# Fitting a helical minibinder to a bacterial DUF4440 protein

The chemical problem at this site was how to cover a surface that is both greasy and polar. The target, a bacterial DUF4440 domain-containing protein, presented strands on which leucine, methionine and phenylalanine lay beside threonine, glutamine and arginine. Burying hydrocarbon is generally favorable, but a polar group stripped of water usually needs a new partner.

The structures and outcomes that follow were all computed, and no affinity was measured.

Target sequence: MEPDDVQFFFALEEQVWQAQVTGDVAAERELLPPDFLGMDTDGVNDLERHLAQLADGPITADFALSGARLLRVGQDAVLLSYRADARAPREQAAETFFITSLWQRREDRWWNTFSQDTPAAR

Starting binder sequence: SEEEKKQQVEIVLILIQIEQENMAAAKEEGANEAIVDEAIEKLKELAEKYKADPEGYTLEDIRELFAKILKEMVEKNKAS

Predicted structure:
């Protein structure tokens, strides 16, 4: 598969999001490396803080990803940006986020090394 | 290596630019325009400072400053 294929990286993003729905820590460790950092409204979280939150149970009830755009920023690095409409488990309505993920190839595997979440409202 | 450092600087500057675009999109979804515009200006200032002196910031420093701008914007929107 060509690394420029937006569909390839969007499918990887969906796997990360599906793990948030199921509370699957092992699935996230398959895609997020030890040096992962995630940025959201609570600040910057390292991998272990993120996985500890997930281990308490699912953090997403359902999600819909759309509008993916891919930007190659190196032979082994791409940025994927997209819209996420996601509902937290105790919420009745989805919230909109604009997401940017950095994917880097390390030893022939693609890793999500950084993610930033921008809430659209409220 | 010097090439790895140059790529890192470029990625960070692109991430800051994309965040400005994401904040602009948040206005279209109902976020307060004045609050969002202030955050965008802070991101522009951060990008200029980083571009002028990339060796003066660790990757962790720049990400924390970036996250602080986002957090302040969200907190102000909740209060408005």

The 80-residue minibinder met the target with helices 1 and 3. Each round mutated the best design so far, called the baseline, and mutations were carried forward only if they improved on it.

## Round 1: V74Q

The thing to know about V74Q is that it left the predicted interaction about the same. On binder helix 3, Val74 had rested against target Thr41 and Pro119. The more polar glutamine only grazed Pro119, while contacts elsewhere were both gained and lost. The starting design remained the baseline.

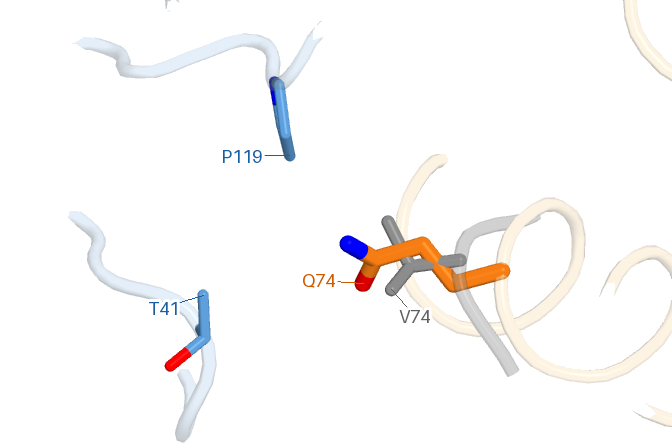
V74Q near target Thr41 and Pro119, with the old side chain gray, the new one orange and target residues blue. In every panel, a dashed line is a polar contact in that particular model; the description keeps to bonds found in a majority of the models.

## Round 2: V74L

Versus the baseline, V74L was predicted to bind worse. Leucine touched target Thr41 and Pro119 as valine had, but the backbone of binder Leu15 lost its hydrogen bond to target Gln116. That bond had also vanished under V74Q, so its loss alone did not explain the decline. Valine stayed.

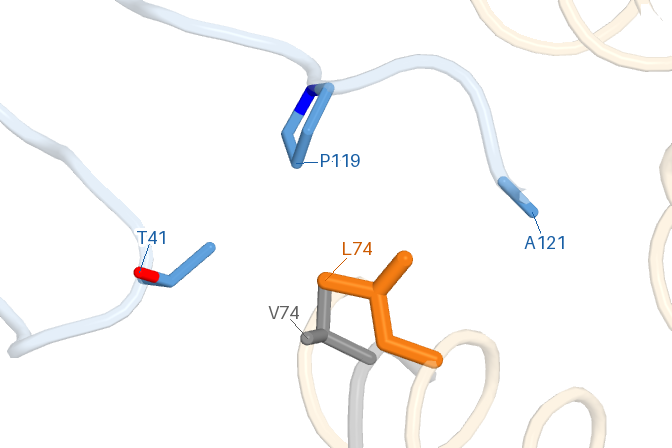
V74L with target Thr41, Pro119 and Ala121.

## Round 3: A25T and A67L

A25T with A67L, compared with the baseline, was predicted to reduce affinity sharply. Binder Ala25 had sat against target Phe98, and binder Ala67 against target Met39 and Gly43. The mutant could not be placed reliably on the target and was dropped. Crowding was a possible cause, but neither mutation could be singled out.

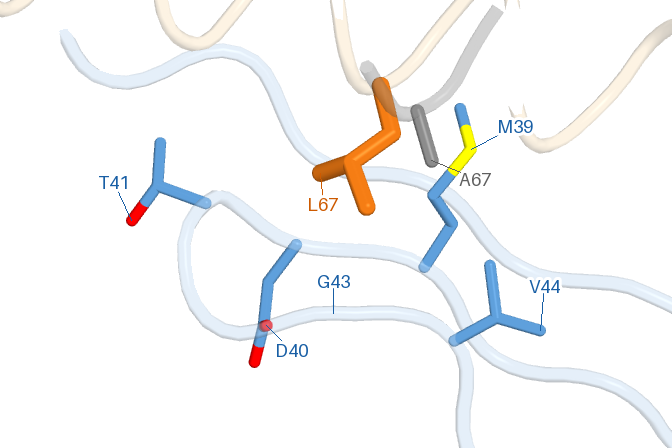
A67L with target Met39, Gly43 and Val44.

## Round 4: A26T

Under A26T, predicted binding was far better. On helix 1, alanine had touched target Ala120, and threonine reached Phe98 as well. Threonine adds both a methyl and a hydroxyl, and either might have improved the fit where strand meets loop. This design became the baseline.

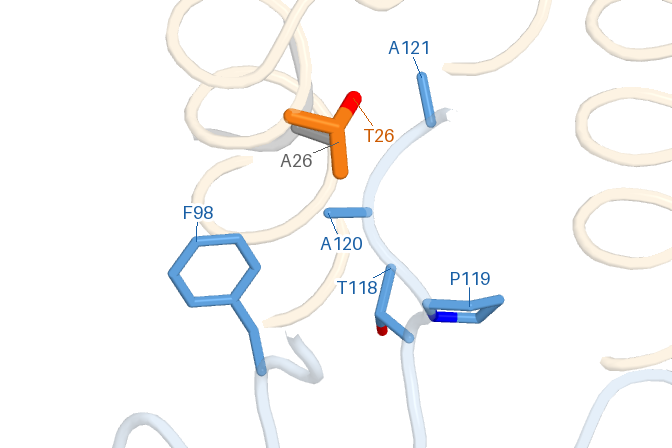
A26T beside target Phe98 and Ala120.

## Round 5: R63A and F66M

The thing to know about R63A with F66M is that the pair strengthened the predicted interaction. On helix 3, Ala63 kept arginine's contact with target Phe114 but gave up Leu37, while Met66 kept phenylalanine's contact with target Met39 but gave up Gln116.

Binder Glu10, Leu59 and Glu60 now reached target Val73, Phe114 and Leu37, respectively, although binder Leu70 left target Asp40 and binder Val74 left target Pro119. Shedding bulk may have let the helices settle differently. Neither mutation was tested alone, and both joined A26T in the baseline.

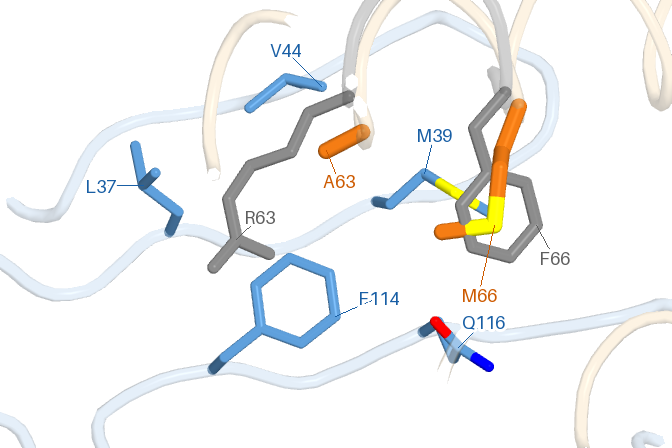
R63A and F66M with target Leu37, Met39, Phe114 and Gln116.

## Round 6: E64Y and M66N

Versus the new baseline, E64Y with M66N was predicted to bind about equally well. Binder Tyr64 only brushed target Val44, where glutamate had packed, and Asn66 retained methionine's contact with target Met39. The added aromatic ring apparently found little to cover, and neither mutation was kept.

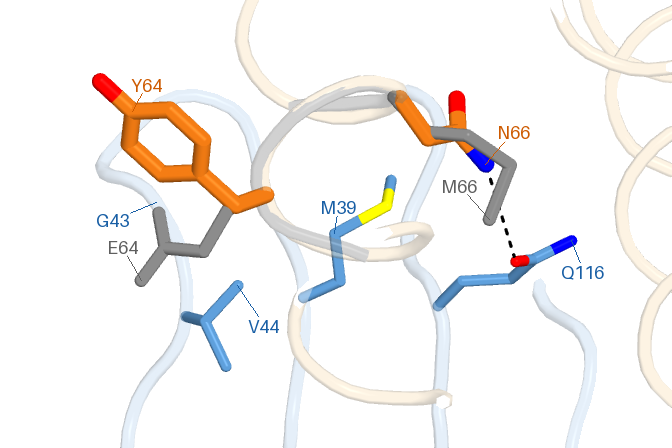
E64Y and M66N with target Met39 and Val44.

## Round 7: E64D and A67Q

E64D with A67Q, compared with the baseline, was predicted to roughly preserve affinity. The shorter Asp64 nearly lost touch with target Val44. Gln67 kept alanine's contacts with target Met39 and Gly43, added Val44, and hydrogen-bonded to the backbone of target Asp40 and Thr41. Position 67 thus had room for a longer side chain, though the new bonds may only have repaid the cost of displacing water.

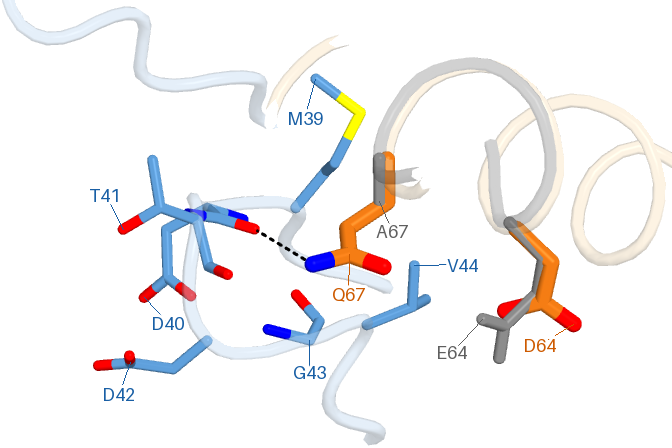
E64D and A67Q with target Met39, Asp40, Thr41 and Val44.

## Round 8: E10K

Under E10K, modelled binding was essentially unaffected. Glu10 on helix 1 had leaned on target Val73, which lysine scarcely reached. Reversing the charge probably mattered little because that neighbor was uncharged.

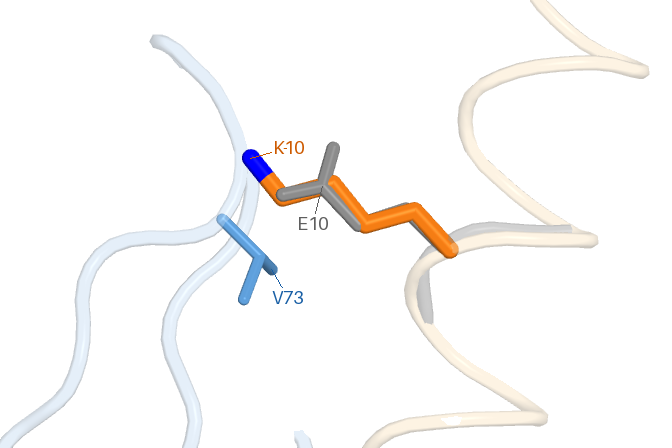
E10K beside target Val73.

## Round 9: I14A

The thing to know about I14A is that it left the predicted interaction largely alone. Ile14 on helix 1 had packed against target Leu71 and Leu79, whereas alanine merely skimmed those residues and Val73. Removing hydrophobic contact often carries a penalty, so this patch appeared less important than it looked.

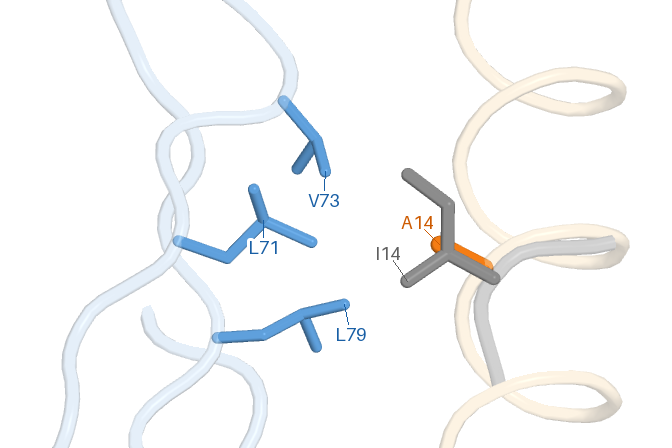
I14A with target Leu71, Val73 and Leu79.

## Round 10: E60A

Versus the baseline, E60A was expected to bind about as well. Glu60 on helix 3 had lain against target Leu37, and alanine made only glancing contact there and at Val44. A carboxylate presumably had little to offer these hydrocarbon neighbors.

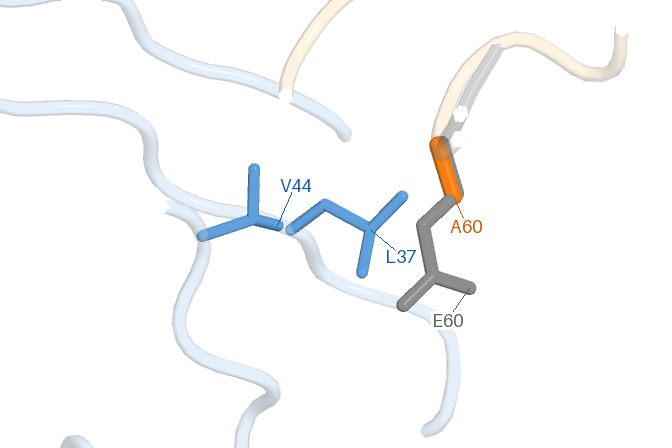
E60A with target Leu37 and Val44.

## Round 11: L59H

L59H, compared with the baseline, was predicted to leave affinity much the same. On helix 3, histidine took over leucine's packing against target Phe114, suggesting that a polar ring could also serve there. Binder Glu10 lost target Val73 and binder Ile14 lost target Leu71, without evident cost.

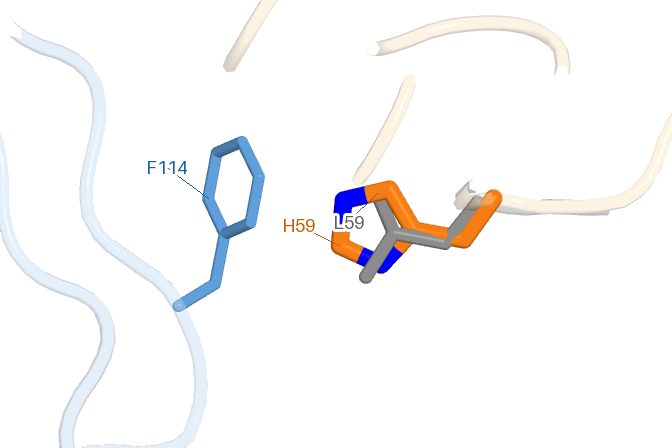
L59H beside target Phe114.

## Round 12: E64K and M66D

Under E64K and M66D, computed binding hardly changed. Binder Lys64 still touched target Val44, and Asp66 still touched target Met39. As in round 6, binder Ala63 gained target Met39 while binder Leu15 lost its packing on target Gln116. This stretch of helix 3 seemed tolerant of rearranged charges.

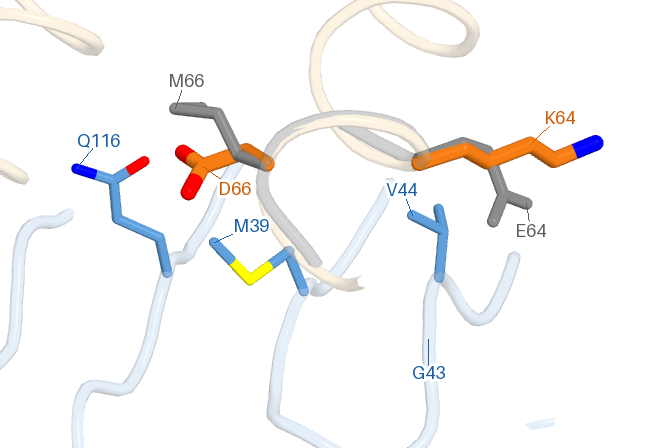
E64K and M66D with target Met39, Val44 and Gln116.

## Round 13: M66N

The thing to know about M66N alone is that the predicted interaction held steady. Asparagine lay against target Met39 as methionine had, and binder Ala63 again picked up that residue. With the mutation isolated, position 66 appeared not to require a hydrophobic side chain.

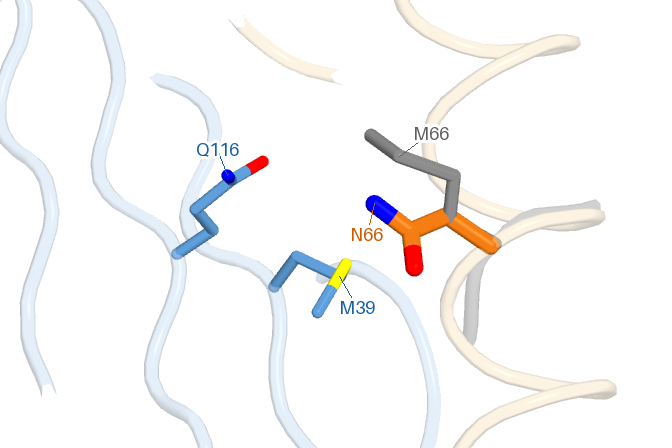
M66N with target Met39 and Gln116.

## Round 14: E60W

Versus the baseline, E60W was predicted to bind similarly. Tryptophan kept glutamate's contact with target Leu37 and spread onto Val44 and Asp46, while binder Ala63 also reached Val44. Since alanine, glutamate and tryptophan all fared alike, coverage at position 60 seemed to count for little.

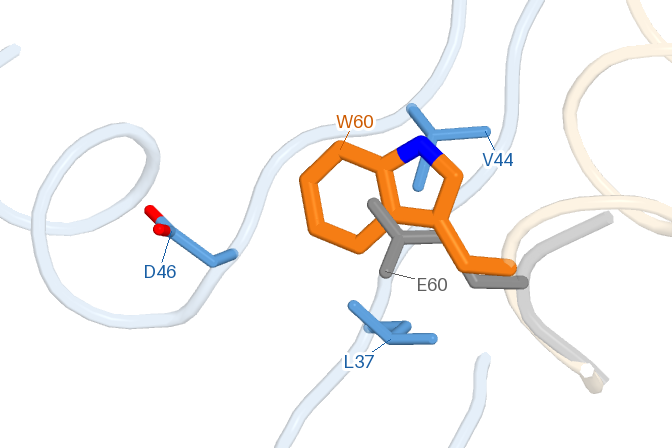
E60W with target Leu37, Val44 and Asp46.

## Round 15: Q8E and T26S

Q8E with T26S, compared with the baseline, was predicted to maintain about the same affinity. Binder position 8 had no lasting target contact in either form. Ser26 kept target Ala120 but lost Phe98, as binder Glu29 also lost Phe98, and binder Leu15 left target Leu79.

Contact with Phe98 was therefore a doubtful explanation for the gain in round 4. The hydroxyl shared by serine and threonine might have mattered, although neither showed a hydrogen bond to the target.

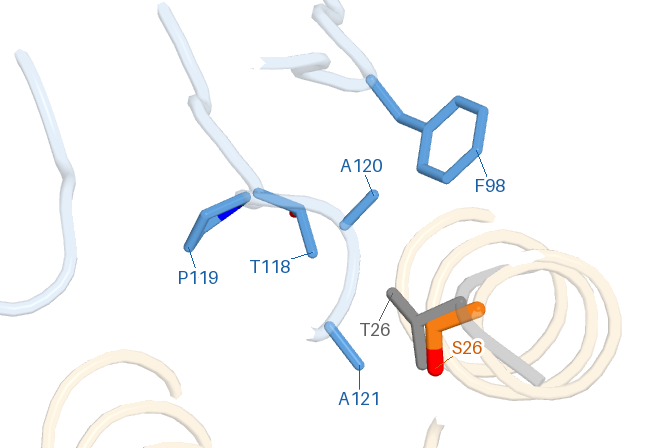
T26S beside target Phe98 and Ala120.

## Round 16: Q7L and I18E

Under Q7L and I18E, predicted binding stayed about level. On helix 1, Leu7 settled onto target Val73, which glutamine had only brushed in the baseline. Glu18 kept isoleucine's contact with target Thr100 and added a salt bridge to Arg69 and a hydrogen bond to Ser81. Those partners may simply have offset the cost of bringing a charge into the interface.

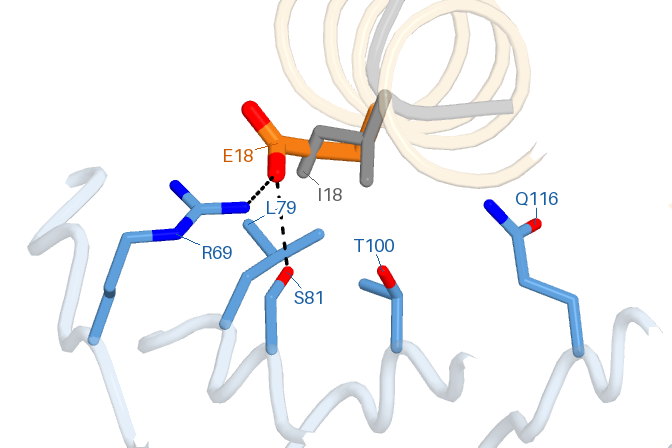
I18E with target Arg69, Ser81 and Thr100.

## Round 17: A25I and E29L

The thing to know about A25I with E29L is that the modelled interaction was about as strong as before. Both helix 1 positions still touched target Phe98, but position 29 lost its salt bridge to target Arg83 and its contact with Ala120. Binder Thr26 also slipped off Phe98. Extra hydrocarbon beside the ring may have compensated, or the lost contacts may have been worth little.

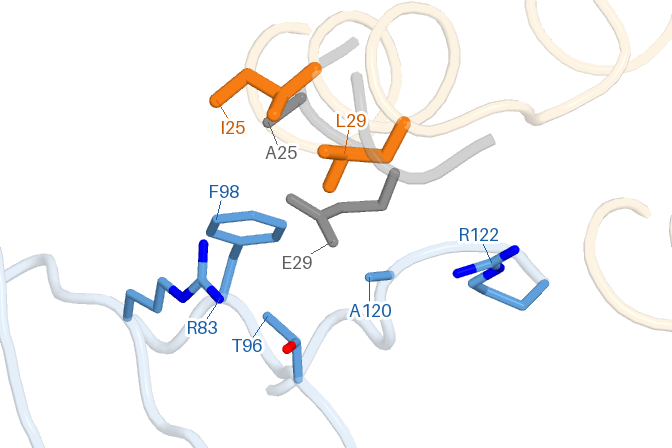
A25I and E29L with target Arg83, Phe98 and Ala120.

## Round 18: I14L and A31R

Versus the baseline, I14L with A31R was expected to bind comparably. Leucine covered target Leu71 and Leu79 as its isomer had. In a binder loop, Ala31 had scarcely reached target Ala121, whereas arginine packed against it and hydrogen-bonded to the backbone of target Pro119 and Ala120. Ordering such a flexible side chain may have consumed the benefit.

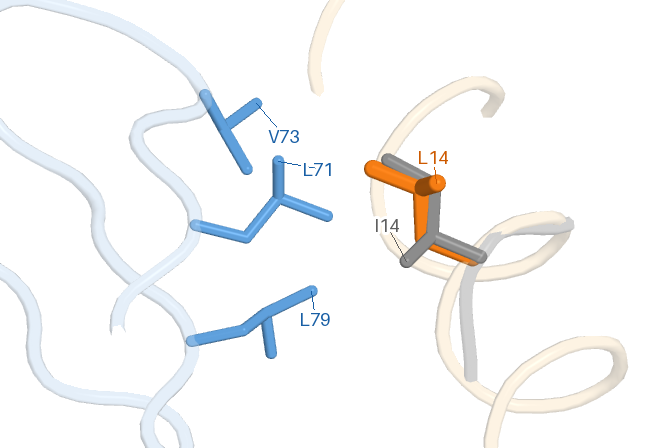
I14L with target Leu71, Val73 and Leu79.

## Round 19: I18T and L70E

I18T with L70E, compared with the baseline, was predicted to roughly preserve affinity. Binder Thr18 stayed against target Thr100 and added a hydrogen bond to Gln116, on which binder Leu15 no longer packed. On helix 3, Glu70 retained leucine's contacts with target Thr41, Thr118 and Pro119, and hydrogen-bonded to Thr118 and the Thr41 backbone. Polar groups seemed acceptable where they found partners, but the baseline stood.

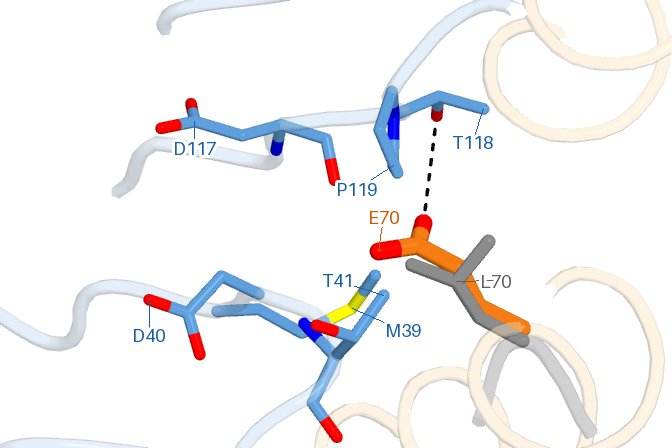
L70E with target Thr41, Thr118 and Pro119.

## What this target wants from a binder

The best design overall came from round 5. It carried A26T, R63A and F66M, had a confidently modelled interface, and was predicted to bind far better than the start.

Final binder sequence: SEEEKKQQVEIVLILIQIEQENMAATKEEGANEAIVDEAIEKLKELAEKYKADPEGYTLEDIAELMAKILKEMVEKNKAS

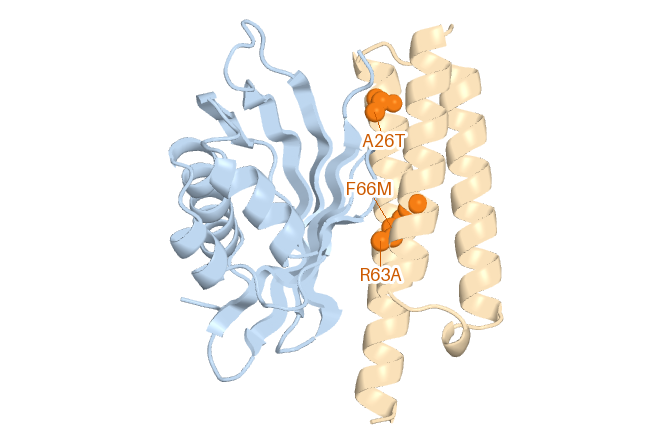
The whole final complex, with the target pale blue, the binder pale orange and the side chains changed by A26T, R63A and F66M as orange spheres.

The predictions favored hydrophobic packing interspersed with polar partners. On helix 1, Ile11 and Leu15 covered target Val73, Leu79, Leu102 and Phe114, while binder Glu19 and Asn22 hydrogen-bonded to target Thr118 and Thr100, respectively. These positions were never mutated, so their importance was inferred from structure alone. The clearest preference was at binder position 26, beside target Phe98 and Ala120, where threonine far outperformed alanine and serine, tested alongside Q8E, did about as well as threonine.

On helix 3, the predictions favored the lighter pairing of Ala63 and Met66 over arginine and phenylalanine, facing target Phe114 and Met39, though position 66 also accepted small polar residues. Binder positions 10, 14, 59, 60 and 64 tolerated every replacement tried, and variants with extra hydrogen bonds or a new salt bridge brought no clear gain. The changes to avoid, according to the predictions, were leucine at position 74 and the combination of A25T with A67L.